# Designing an antibody Fv against a Clp R domain-containing protein

Our target is a Clp R domain-containing protein from Moraxellaceae: MLSRHLEVSLRLAMTLARQKSHEYLTVEHLLLALLENTHAANTLTACNANISALRTELEAYINKHTPTVDADTDQSPQPTQSFDRILQRAIFHVQSIGGGRLVEGSDILVSMFSEHDTYAVYLLKNKVLAVLS

We start from this heavy chain (HC) and light chain (LC), each numbered sequentially: VH: DVQLQESGPSLVKPSQTLSLTCSVTGDALRYLPWSWIRKFPGNRLEYMGYVDHSGRTFYNPSLKSRISITRDTSKNQYYLDLNSVTTEDTATYYCANDQGDYWGQGTLVTVSA VL: DIVLTQSPATLSVTPGNSVSLSCRASQSVDNDLHWYQQKSHESPRLLIKFANQLESGIPSRFSGSGSGTDFTLSINSVETEDFGMYFCQQGYTQLTTFGGGTKLEIK

Predicted complex (target, then binder):
């Protein structure tokens, strides 16, 4: 079960992809949307992340490198395998803890780090978390 | 550490194909888009295009009929082919990731009869 | 294509003084404007990303400002290692373009 705030974030990620006619709903769209999620943003800020810089980098990458479809194809953005794995992994983890706790944006961030071959994780590891070391 | 190295001929005759290889060593960065940029005599830089992790490409429209950028992810190598060269293609050629964080050292290619 | 016009073409400065380099875009590039340094026989080195974000390892005497069409690279107290070429680059469109460069040389 996802928290209401996380559901808003997932809808925002889809809206971002649809507005640009992107073929895919990517991990980068997800991270961009999570920058507006209070739980996720607070977690990133606690790690000394510059949210504004992250947003700028993600927007530029998404706009330049996400394939688009013709507006008249009636095709919705398709979640990537990485996007689906992130979500399922976070749900499974929270359910395994028990107690009826809802999945929050911070749980999605933690799950995201297992997708090592994404630009989103590259940014998190090399442009954000390197400051902490 | 990440290192990029261009390799290929330094002299190419007009009408031939210029072929260059970019070899990436260190951490495998195959998920980044990789681009080719050239610098003409007189310090003018020209973006040539990129190839991304899925093999999708973008080419500068001024080169579109002559350019091919490909990759071999198993070797961490990226290739530039520029067909039908003229003396106007004489330049230093660089490979770089498309975000500009990593650049090769550059290789001078002269097109001369 | 978005044309980037850099001025001046050459800037002579005595070490210790401060300078500003201009880059003007033919249309808005929002903040998607980046600055590179290139010394003789070296590859370009990214200094500033997205108009004002100083790259890791770049001295704090470098700074960037501007948005839209007018951008400035500033070097406070120029040092001898700072001489060379400076290029602006826009990433707003898929076709990346570069400015013509400014040569920073010793006065």
């Amino acid at each position: 079960m996802l928290s209401r705030h996380l559901e808003v974030s997932l809808r925002l990620a889809m809206t971002l992809a649809r507005q640009k006619s992107h073929e895919y709903l990517t991990v980068e769209h997800l991270l961009l949307a999570l920058l507006e999620n209070t739980h996720a943003a607070n977690t990133l800020t606690a790690c000394n992340a510059n949210i504004s810089a992250l947003r700028t980098e993600l927007e530029a990458y998404i706009n330049k490198h996400t394939p688009t479809v013709d507006a008249d194809t009636d095709q919705s953005p398709q979640p990537t395998q990485s996007f689906d794995r992130i979500l399922q992994r976070a749900i499974f983890h929270v359910q395994s803890i028990g107690g009826g706790r809802l999945v929050e944006g911070s749980d999605i961030l933690v799950s995201m780090f297992s997708e090592h071959d994404t630009y989103a994780v590259y940014l998190l590891k090399n442009k954000v978390l390197a400051v902490l070391s | 550490d990440v290192q990029l190295q261009e390799s290929g001929p330094s002299l190419v005759k007009p009408s031939q194909t210029l072929s260059l290889t970019c070899s990436v060593t260190g951490d495998a960065l195959r998920y980044l888009p990789w681009s080719w940029i050239r610098k003409f005599p007189g310090n003018r830089l020209e973006y040539m295009g990129y190839v991304d992790h899925s093999g999708r490409t973008f080419y500068n429209p001024s080169l579109k009929s002559r350019i091919s950028i490909t990759r071999d992810t198993s070797k961490n190598q990226y290739y530039l082919d520029l067909n039908s060269v003229t003396t106007e293609d004489t330049a230093t050629y660089y490979c770089a990731n498309d975000q500009g964080d990593y650049w090769g050292q550059g290789t001078l290619v002269t097109v001369s009869a | 294509d978005i044309v980037l016009t850099q001025s001046p073409a050459t800037l002579s400065v005595t070490p210790g003084n401060s300078v500003s380099l201009s880059c003007r875009a033919s249309q808005s590039v929002d903040n998607d404007l980046h600055w590179y340094q290139q010394k003789s026989h070296e590859s370009p080195r990214l200094l500033i990303k997205f108009a004002n974000q100083l790259e890791s390892g770049i001295p704090s005497r470098f700074s960037g400002s501007g948005s839209g069409t007018d951008f400035t690279l500033s070097i406070n107290s120029v040092e001898t290692e700072d001489f060379g070429m400076y290029f602006c680059q826009q990433g707003y469109t898929q076709l990346t373009t570069f400015g013509g460069g400014t040569k920073l040389e010793i006065k």

Every structure and every effect on binding here is computed rather than measured.

## Trial 1: HC R30M

Let's begin in CDR-H1 with HC R30M. Predicted affinity falls sharply. The arginine forms a salt bridge with target D117, and methionine, though also long and flexible, has no charge to offer. Losing that pairing is a plausible cause, but the mutant cannot be placed reliably on the target, so we cannot inspect its contacts. The starting design remains our baseline.

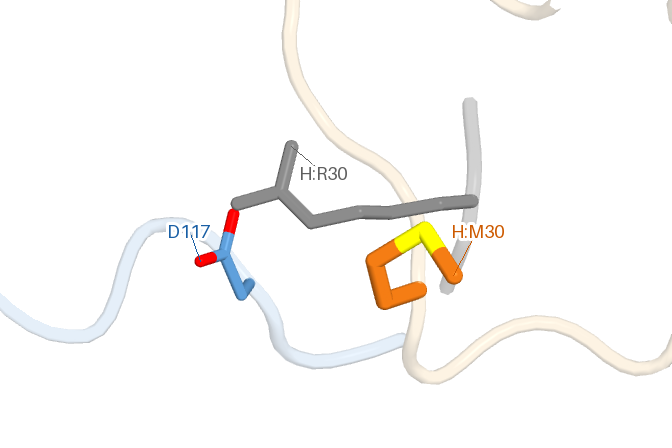
HC R30M beside target D117, with the old side chain gray, the new one orange and target residues blue. In every panel, a dashed line is a polar contact in that particular model; some don't hold up in repeat predictions, and the text doesn't count them.

## Trial 2: HC Y102I

We move to CDR-H3, where HC Y102I gives a far poorer predicted binder. The tyrosine only grazes target Y122, and the isoleucine version has no trustworthy binding position. So light a contact hardly explains so large a loss. Perhaps the ring helps to shape the loop in a way that a branched aliphatic side chain cannot. We keep the tyrosine.

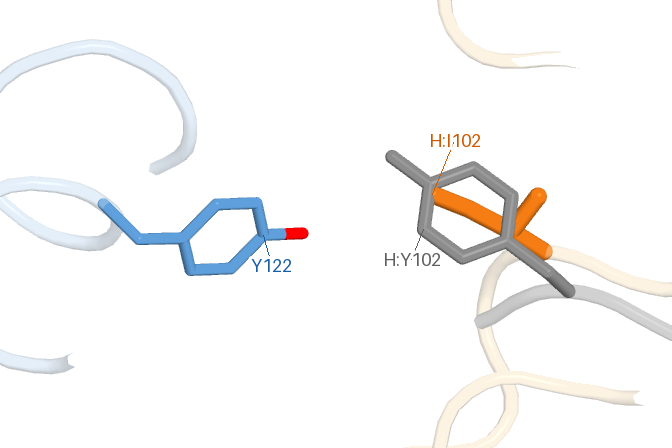
HC Y102I beside target Y122.

## Trial 3: HC Y102K

What about lysine at the same position? With HC Y102K, predicted affinity is again far lower than the baseline's. We cannot tell what becomes of the faint contact with target Y122, because the modelled complex is uncertain. A hydrophobic and a charged replacement both fare badly, which suggests that something about tyrosine itself matters. The baseline stands.

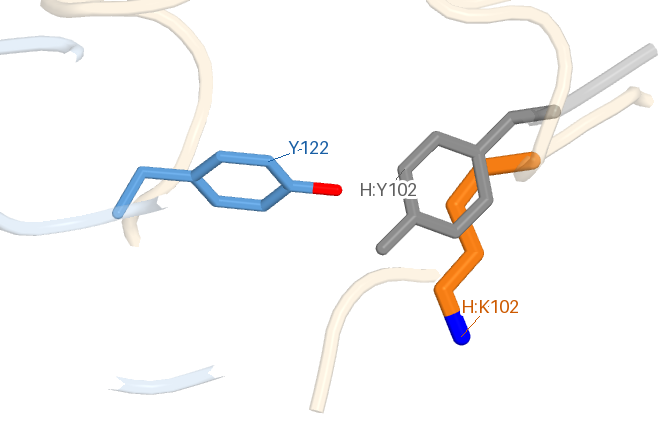
HC Y102K beside target Y122.

## Trial 4: HC H53N

Now take HC H53N, in CDR-H2. Predicted affinity rises sharply, and this becomes the baseline. The histidine merely brushes target Y61, whereas asparagine hydrogen-bonds to it, perhaps because the compact amide fits better beside the tyrosine.

The effects spread. HC R30 now rests against target D117, while HC Y31 gains contact with target V121 and a hydrogen bond to target K125. Meanwhile, HC Q99 loses its packing against target Y119, as does LC Q53 against target A53. The benefit may therefore reflect a wider settling of the interface.

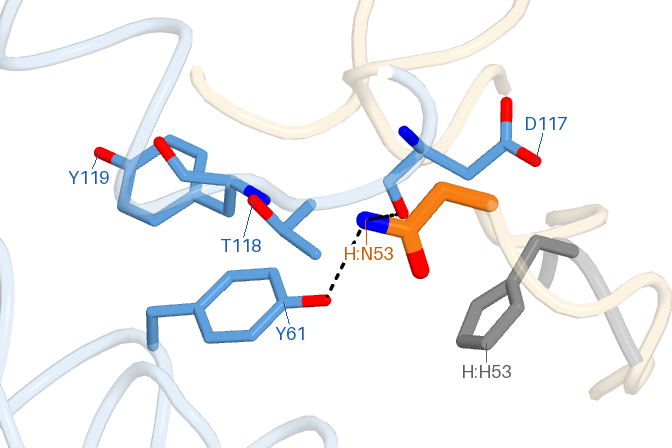
HC H53N with target Y61, D117, T118 and Y119.

## Trial 5: HC N53D, LC F50W and LC G91S

Here we combine HC N53D in CDR-H2, LC F50W in CDR-L2 and LC G91S in CDR-L3. The result is a much poorer predicted binder, and we keep none of them.

In the baseline, HC N53 hydrogen-bonds to target Y61, LC F50 lies against the target helix at T56, E57 and A60, and LC G91 just reaches target K64. Aspartate adds a charge, and the other two mutations add bulk where room may be limited. With no dependable structure for the variant, we cannot say which is responsible.

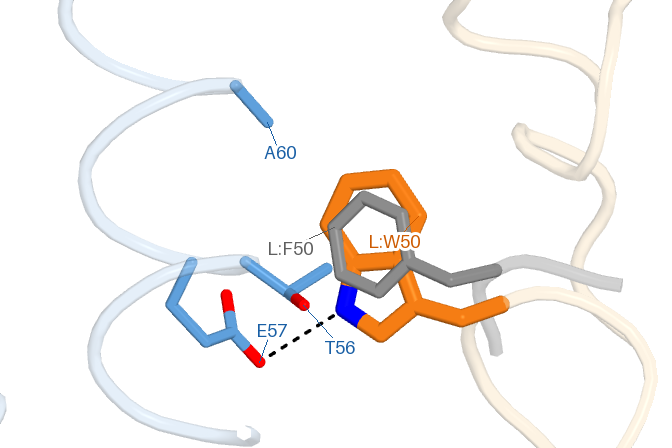
LC F50W with target T56, E57 and A60.

## Trial 6: HC Y31K, LC T93A and LC T96R

Next come HC Y31K in CDR-H1 and LC T93A and T96R in CDR-L3. Predicted affinity falls steeply, so the baseline stays.

HC Y31 normally covers target H116, V121 and Y122 and hydrogen-bonds to target K125. LC T93 skims target K64, and LC T96 hydrogen-bonds to it. We are thus putting positive charges at two positions that face target lysines. Repulsion is a reasonable guess, although the variant's placement is too uncertain to confirm it.

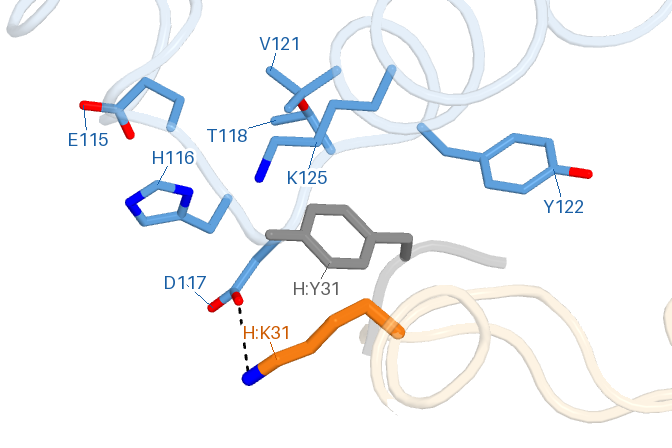
HC Y31K with nearby target residues, including H116, V121, Y122 and K125.

## Trial 7: HC R30K, HC Y50F and LC T93S

Consider three conservative mutations: HC R30K in CDR-H1, HC Y50F in CDR-H2 and LC T93S in CDR-L3. Predicted affinity is far lower, and we drop all three.

At HC 30, lysine keeps the charge but holds neither arginine's salt bridge nor its packing with target D117. At HC 50, phenylalanine sits against target K64 and H65, but without the hydroxyl, the hydrogen bond to H65 is gone. LC S93 grazes target K64 just as threonine does.

Elsewhere, the LC Y92 backbone loses its hydrogen bond to target N63. Some contacts appear: HC Q99 packs with target Y119, LC K49 packs with target E57, and HC D101 hydrogen-bonds to target Y122. The lost polar interactions may outweigh these gains, though we cannot single out one mutation.

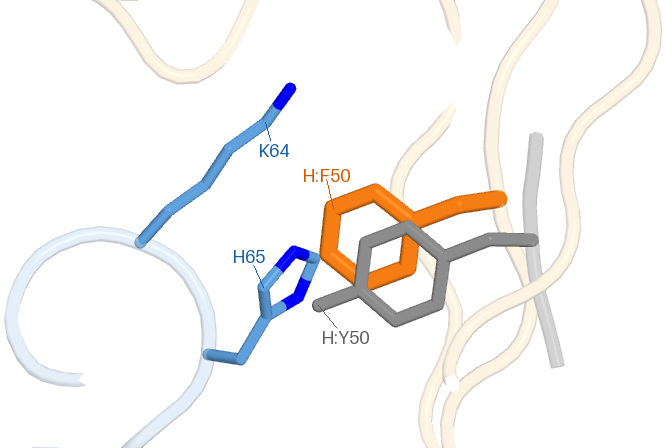
HC Y50F with target K64 and H65.

## Trial 8: LC K49Y, LC F50Y and LC T96E

This trial brings together LC K49Y in the framework, LC F50Y in CDR-L2 and LC T96E in CDR-L3. It yields a far poorer predicted binder, leaving the baseline unchanged.

Tyrosine cannot reproduce the salt bridge from LC K49 to target E57. At LC 50, an added hydroxyl may disturb the ring's fit against target T56, E57 and A60. Glutamate could in principle pair with target K64, the hydrogen-bond partner of LC T96, but no reliable complex emerges to test these ideas.

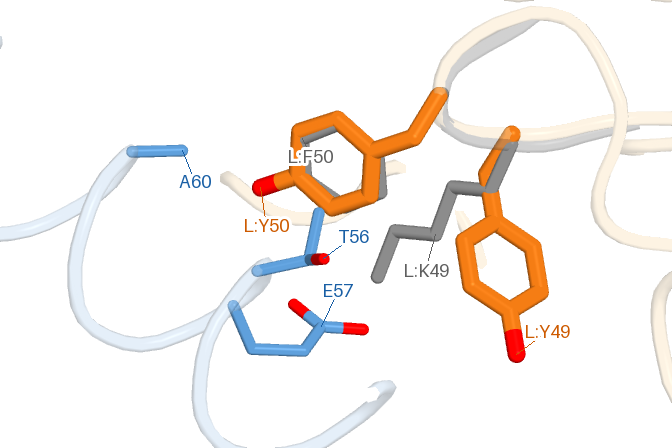
LC F50Y and LC K49Y, overlaid on the earlier design's pose, with target T56, E57 and A60.

## Trial 9: HC L29F, HC D101E and LC Q53R

Now we combine HC L29F in CDR-H1, HC D101E in CDR-H3 and LC Q53R in CDR-L2. Predicted affinity rises, and all three enter the baseline.

HC 29 makes no lasting target contact before or after. HC D101 makes none either, but glutamate, one methylene longer, hydrogen-bonds to target Y122 and forms a salt bridge with target K127, despite approaching the negative target E57. LC Q53 only brushes target A53 and T56, while arginine lies against A53 and hydrogen-bonds to target S52 and T56.

HC A28 and Y31 also gain packing with target Y122 and T118, respectively. HC R30 loses its packing with target D117, and HC N53 its hydrogen bond to target Y61. Longer reach may explain the gain, but the credit belongs to the set.

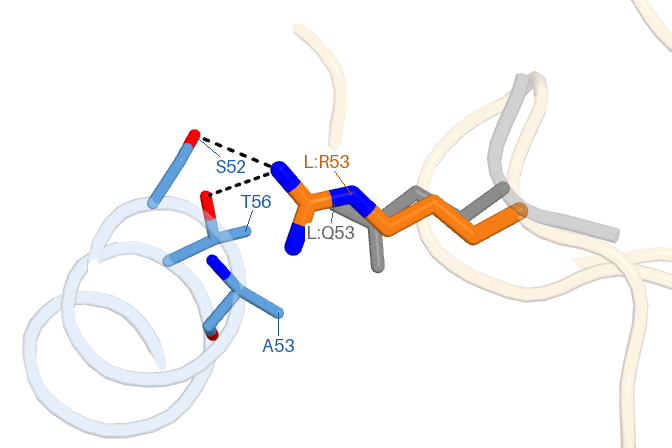
LC Q53R with target S52, A53 and T56.

## Trial 10: HC Y31Q

Back in CDR-H1, HC Y31Q is a better predicted binder and becomes the baseline. Tyrosine spreads over target H116, D117, T118, V121 and Y122 and hydrogen-bonds to target K125. Glutamine keeps the packing with D117, T118 and Y122 and instead hydrogen-bonds to the backbone of target H116.

Next door, HC R30 regains packing with target D117 but gives up its packing and backbone hydrogen bond at target H116. HC N53 loses a hydrogen bond to the target D117 backbone. A slim, neutral amide may suit this target loop better than a broad ring does.

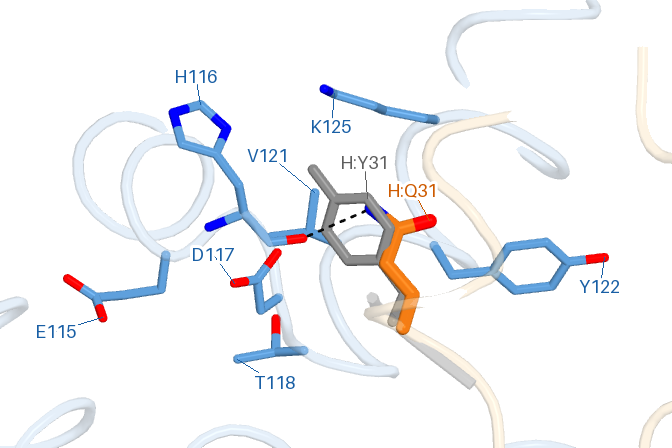
HC Y31Q with nearby target residues, including H116, D117, T118 and Y122.

## Trial 11: LC Y92F

With LC Y92F, in CDR-L3, predicted affinity is essentially unchanged, and we retain tyrosine. Its backbone hydrogen-bonds to target N63, whereas phenylalanine has no persistent target contact. Apparently neither that bond nor the hydroxyl contributes much.

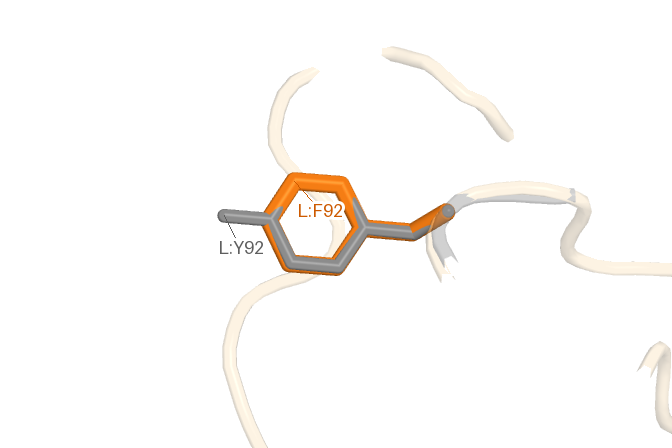
LC Y92F, with no target residue close enough to be drawn.

## Trial 12: LC Q94T

Further along CDR-L3, LC Q94T leaves predicted affinity about level. Both side chains only skim target K64, so exchanging one neutral polar residue for another probably changes little. The baseline keeps glutamine.

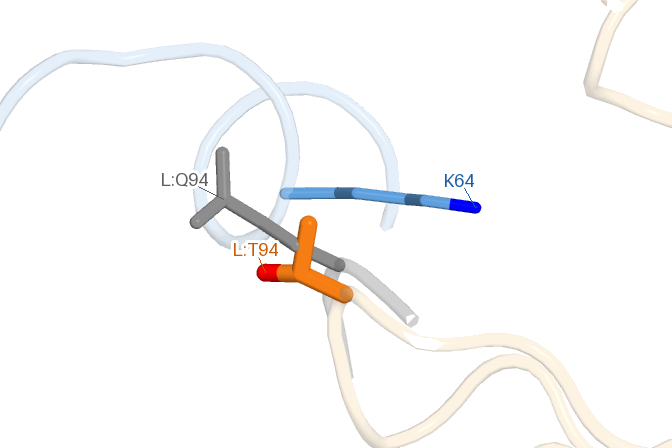
LC Q94T beside target K64.

## Trial 13: LC R53T

We return to CDR-L2 for LC R53T. Predicted affinity hardly moves, and arginine stays. Arginine hydrogen-bonds to target S52 and rests on target A53, while threonine holds no stable contact. Those interactions seem dispensable, which cautions us against crediting this arginine for the gain in trial 9.

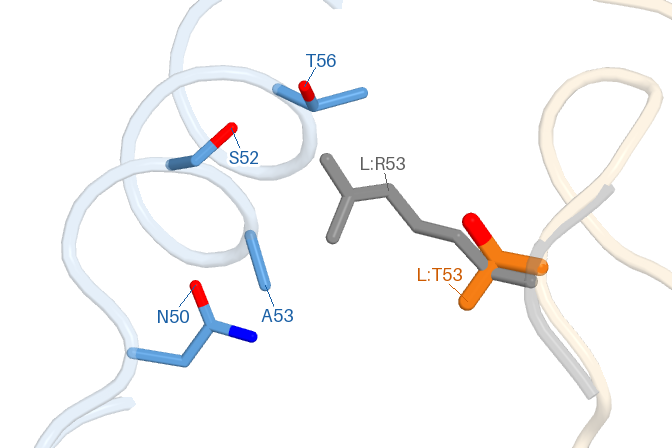
LC R53T with target N50, S52, A53 and T56.

## Trial 14: HC Q31M, HC R56V and HC E101W

Here we have HC Q31M in CDR-H1, HC R56V in CDR-H2 and HC E101W in CDR-H3. Predicted affinity is lower, so the baseline holds.

Methionine loses glutamine's hydrogen bond to the target H116 backbone, though it touches target H116 and Y122 and forms a backbone-to-backbone hydrogen bond with target Y119. Valine loses arginine's contact with target P67. Tryptophan lies against target E57, Y119, Y122 and K127, but gives up glutamate's hydrogen bond to Y122 and salt bridge with K127.

Hydrogen bonds appear elsewhere, from HC Y50 to the target K64 backbone, and from HC N53 to target Y61 and the D117 backbone. Even so, these hydrophobic side chains, taken together, seem poor substitutes for the polar ones.

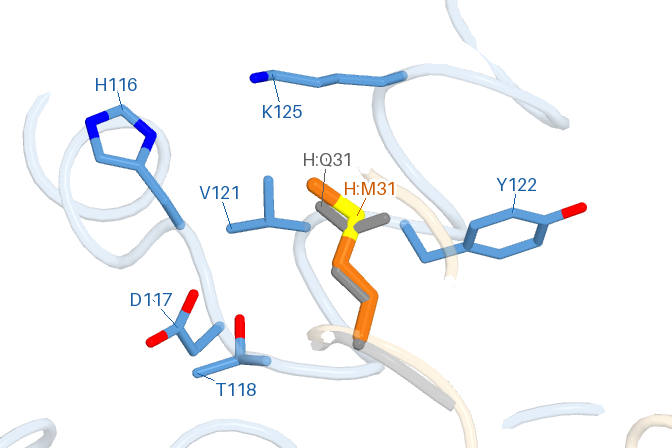
HC Q31M with target H116, D117, T118, V121, Y122 and K125.

## What this target wants

Our best design carries HC L29F, Y31Q, H53N and D101E with LC Q53R, and its predicted affinity is far higher than at the start: VH: DVQLQESGPSLVKPSQTLSLTCSVTGDAFRQLPWSWIRKFPGNRLEYMGYVDNSGRTFYNPSLKSRISITRDTSKNQYYLDLNSVTTEDTATYYCANDQGEYWGQGTLVTVSA VL: DIVLTQSPATLSVTPGNSVSLSCRASQSVDNDLHWYQQKSHESPRLLIKFANRLESGIPSRFSGSGSGTDFTLSINSVETEDFGMYFCQQGYTQLTTFGGGTKLEIK

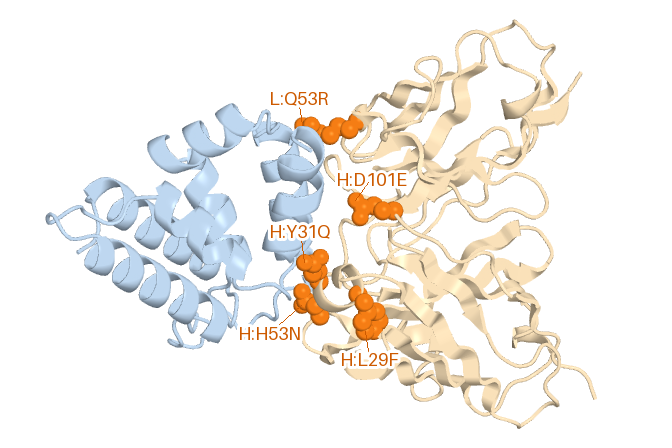
The whole final complex, with the target pale blue, the binder pale orange and side chains that differ from the start as orange spheres.

So what do the predictions favor? The clearest gains come from neutral amides: glutamine at HC 31, against the target's H116 to T118 loop, and asparagine at HC 53, near target Y61. Single mutations also support keeping arginine at HC 30, beside target D117, and tyrosine at HC 102, which in the final model both packs against and hydrogen-bonds to target Y122.

The rest we infer from contacts and combined mutations. The modelled interface pairs charges: HC D98 with target K64, HC E101 with target K127, and LC K49 with target E57. Hydroxyl-bearing HC Y50 and LC T96 hydrogen-bond to target H65 and K64, respectively. Nonpolar packing comes from HC L32 on target Y119 and Y122, HC P33 on target Y61 and H65, and LC F50 on the target helix around A60.

LC 53, 92 and 94 tolerate the substitutions tried. The predictions suggest avoiding positive charges opposite target lysines, alterations to the LC F50 ring, and trades of well-placed polar groups for hydrophobic surface.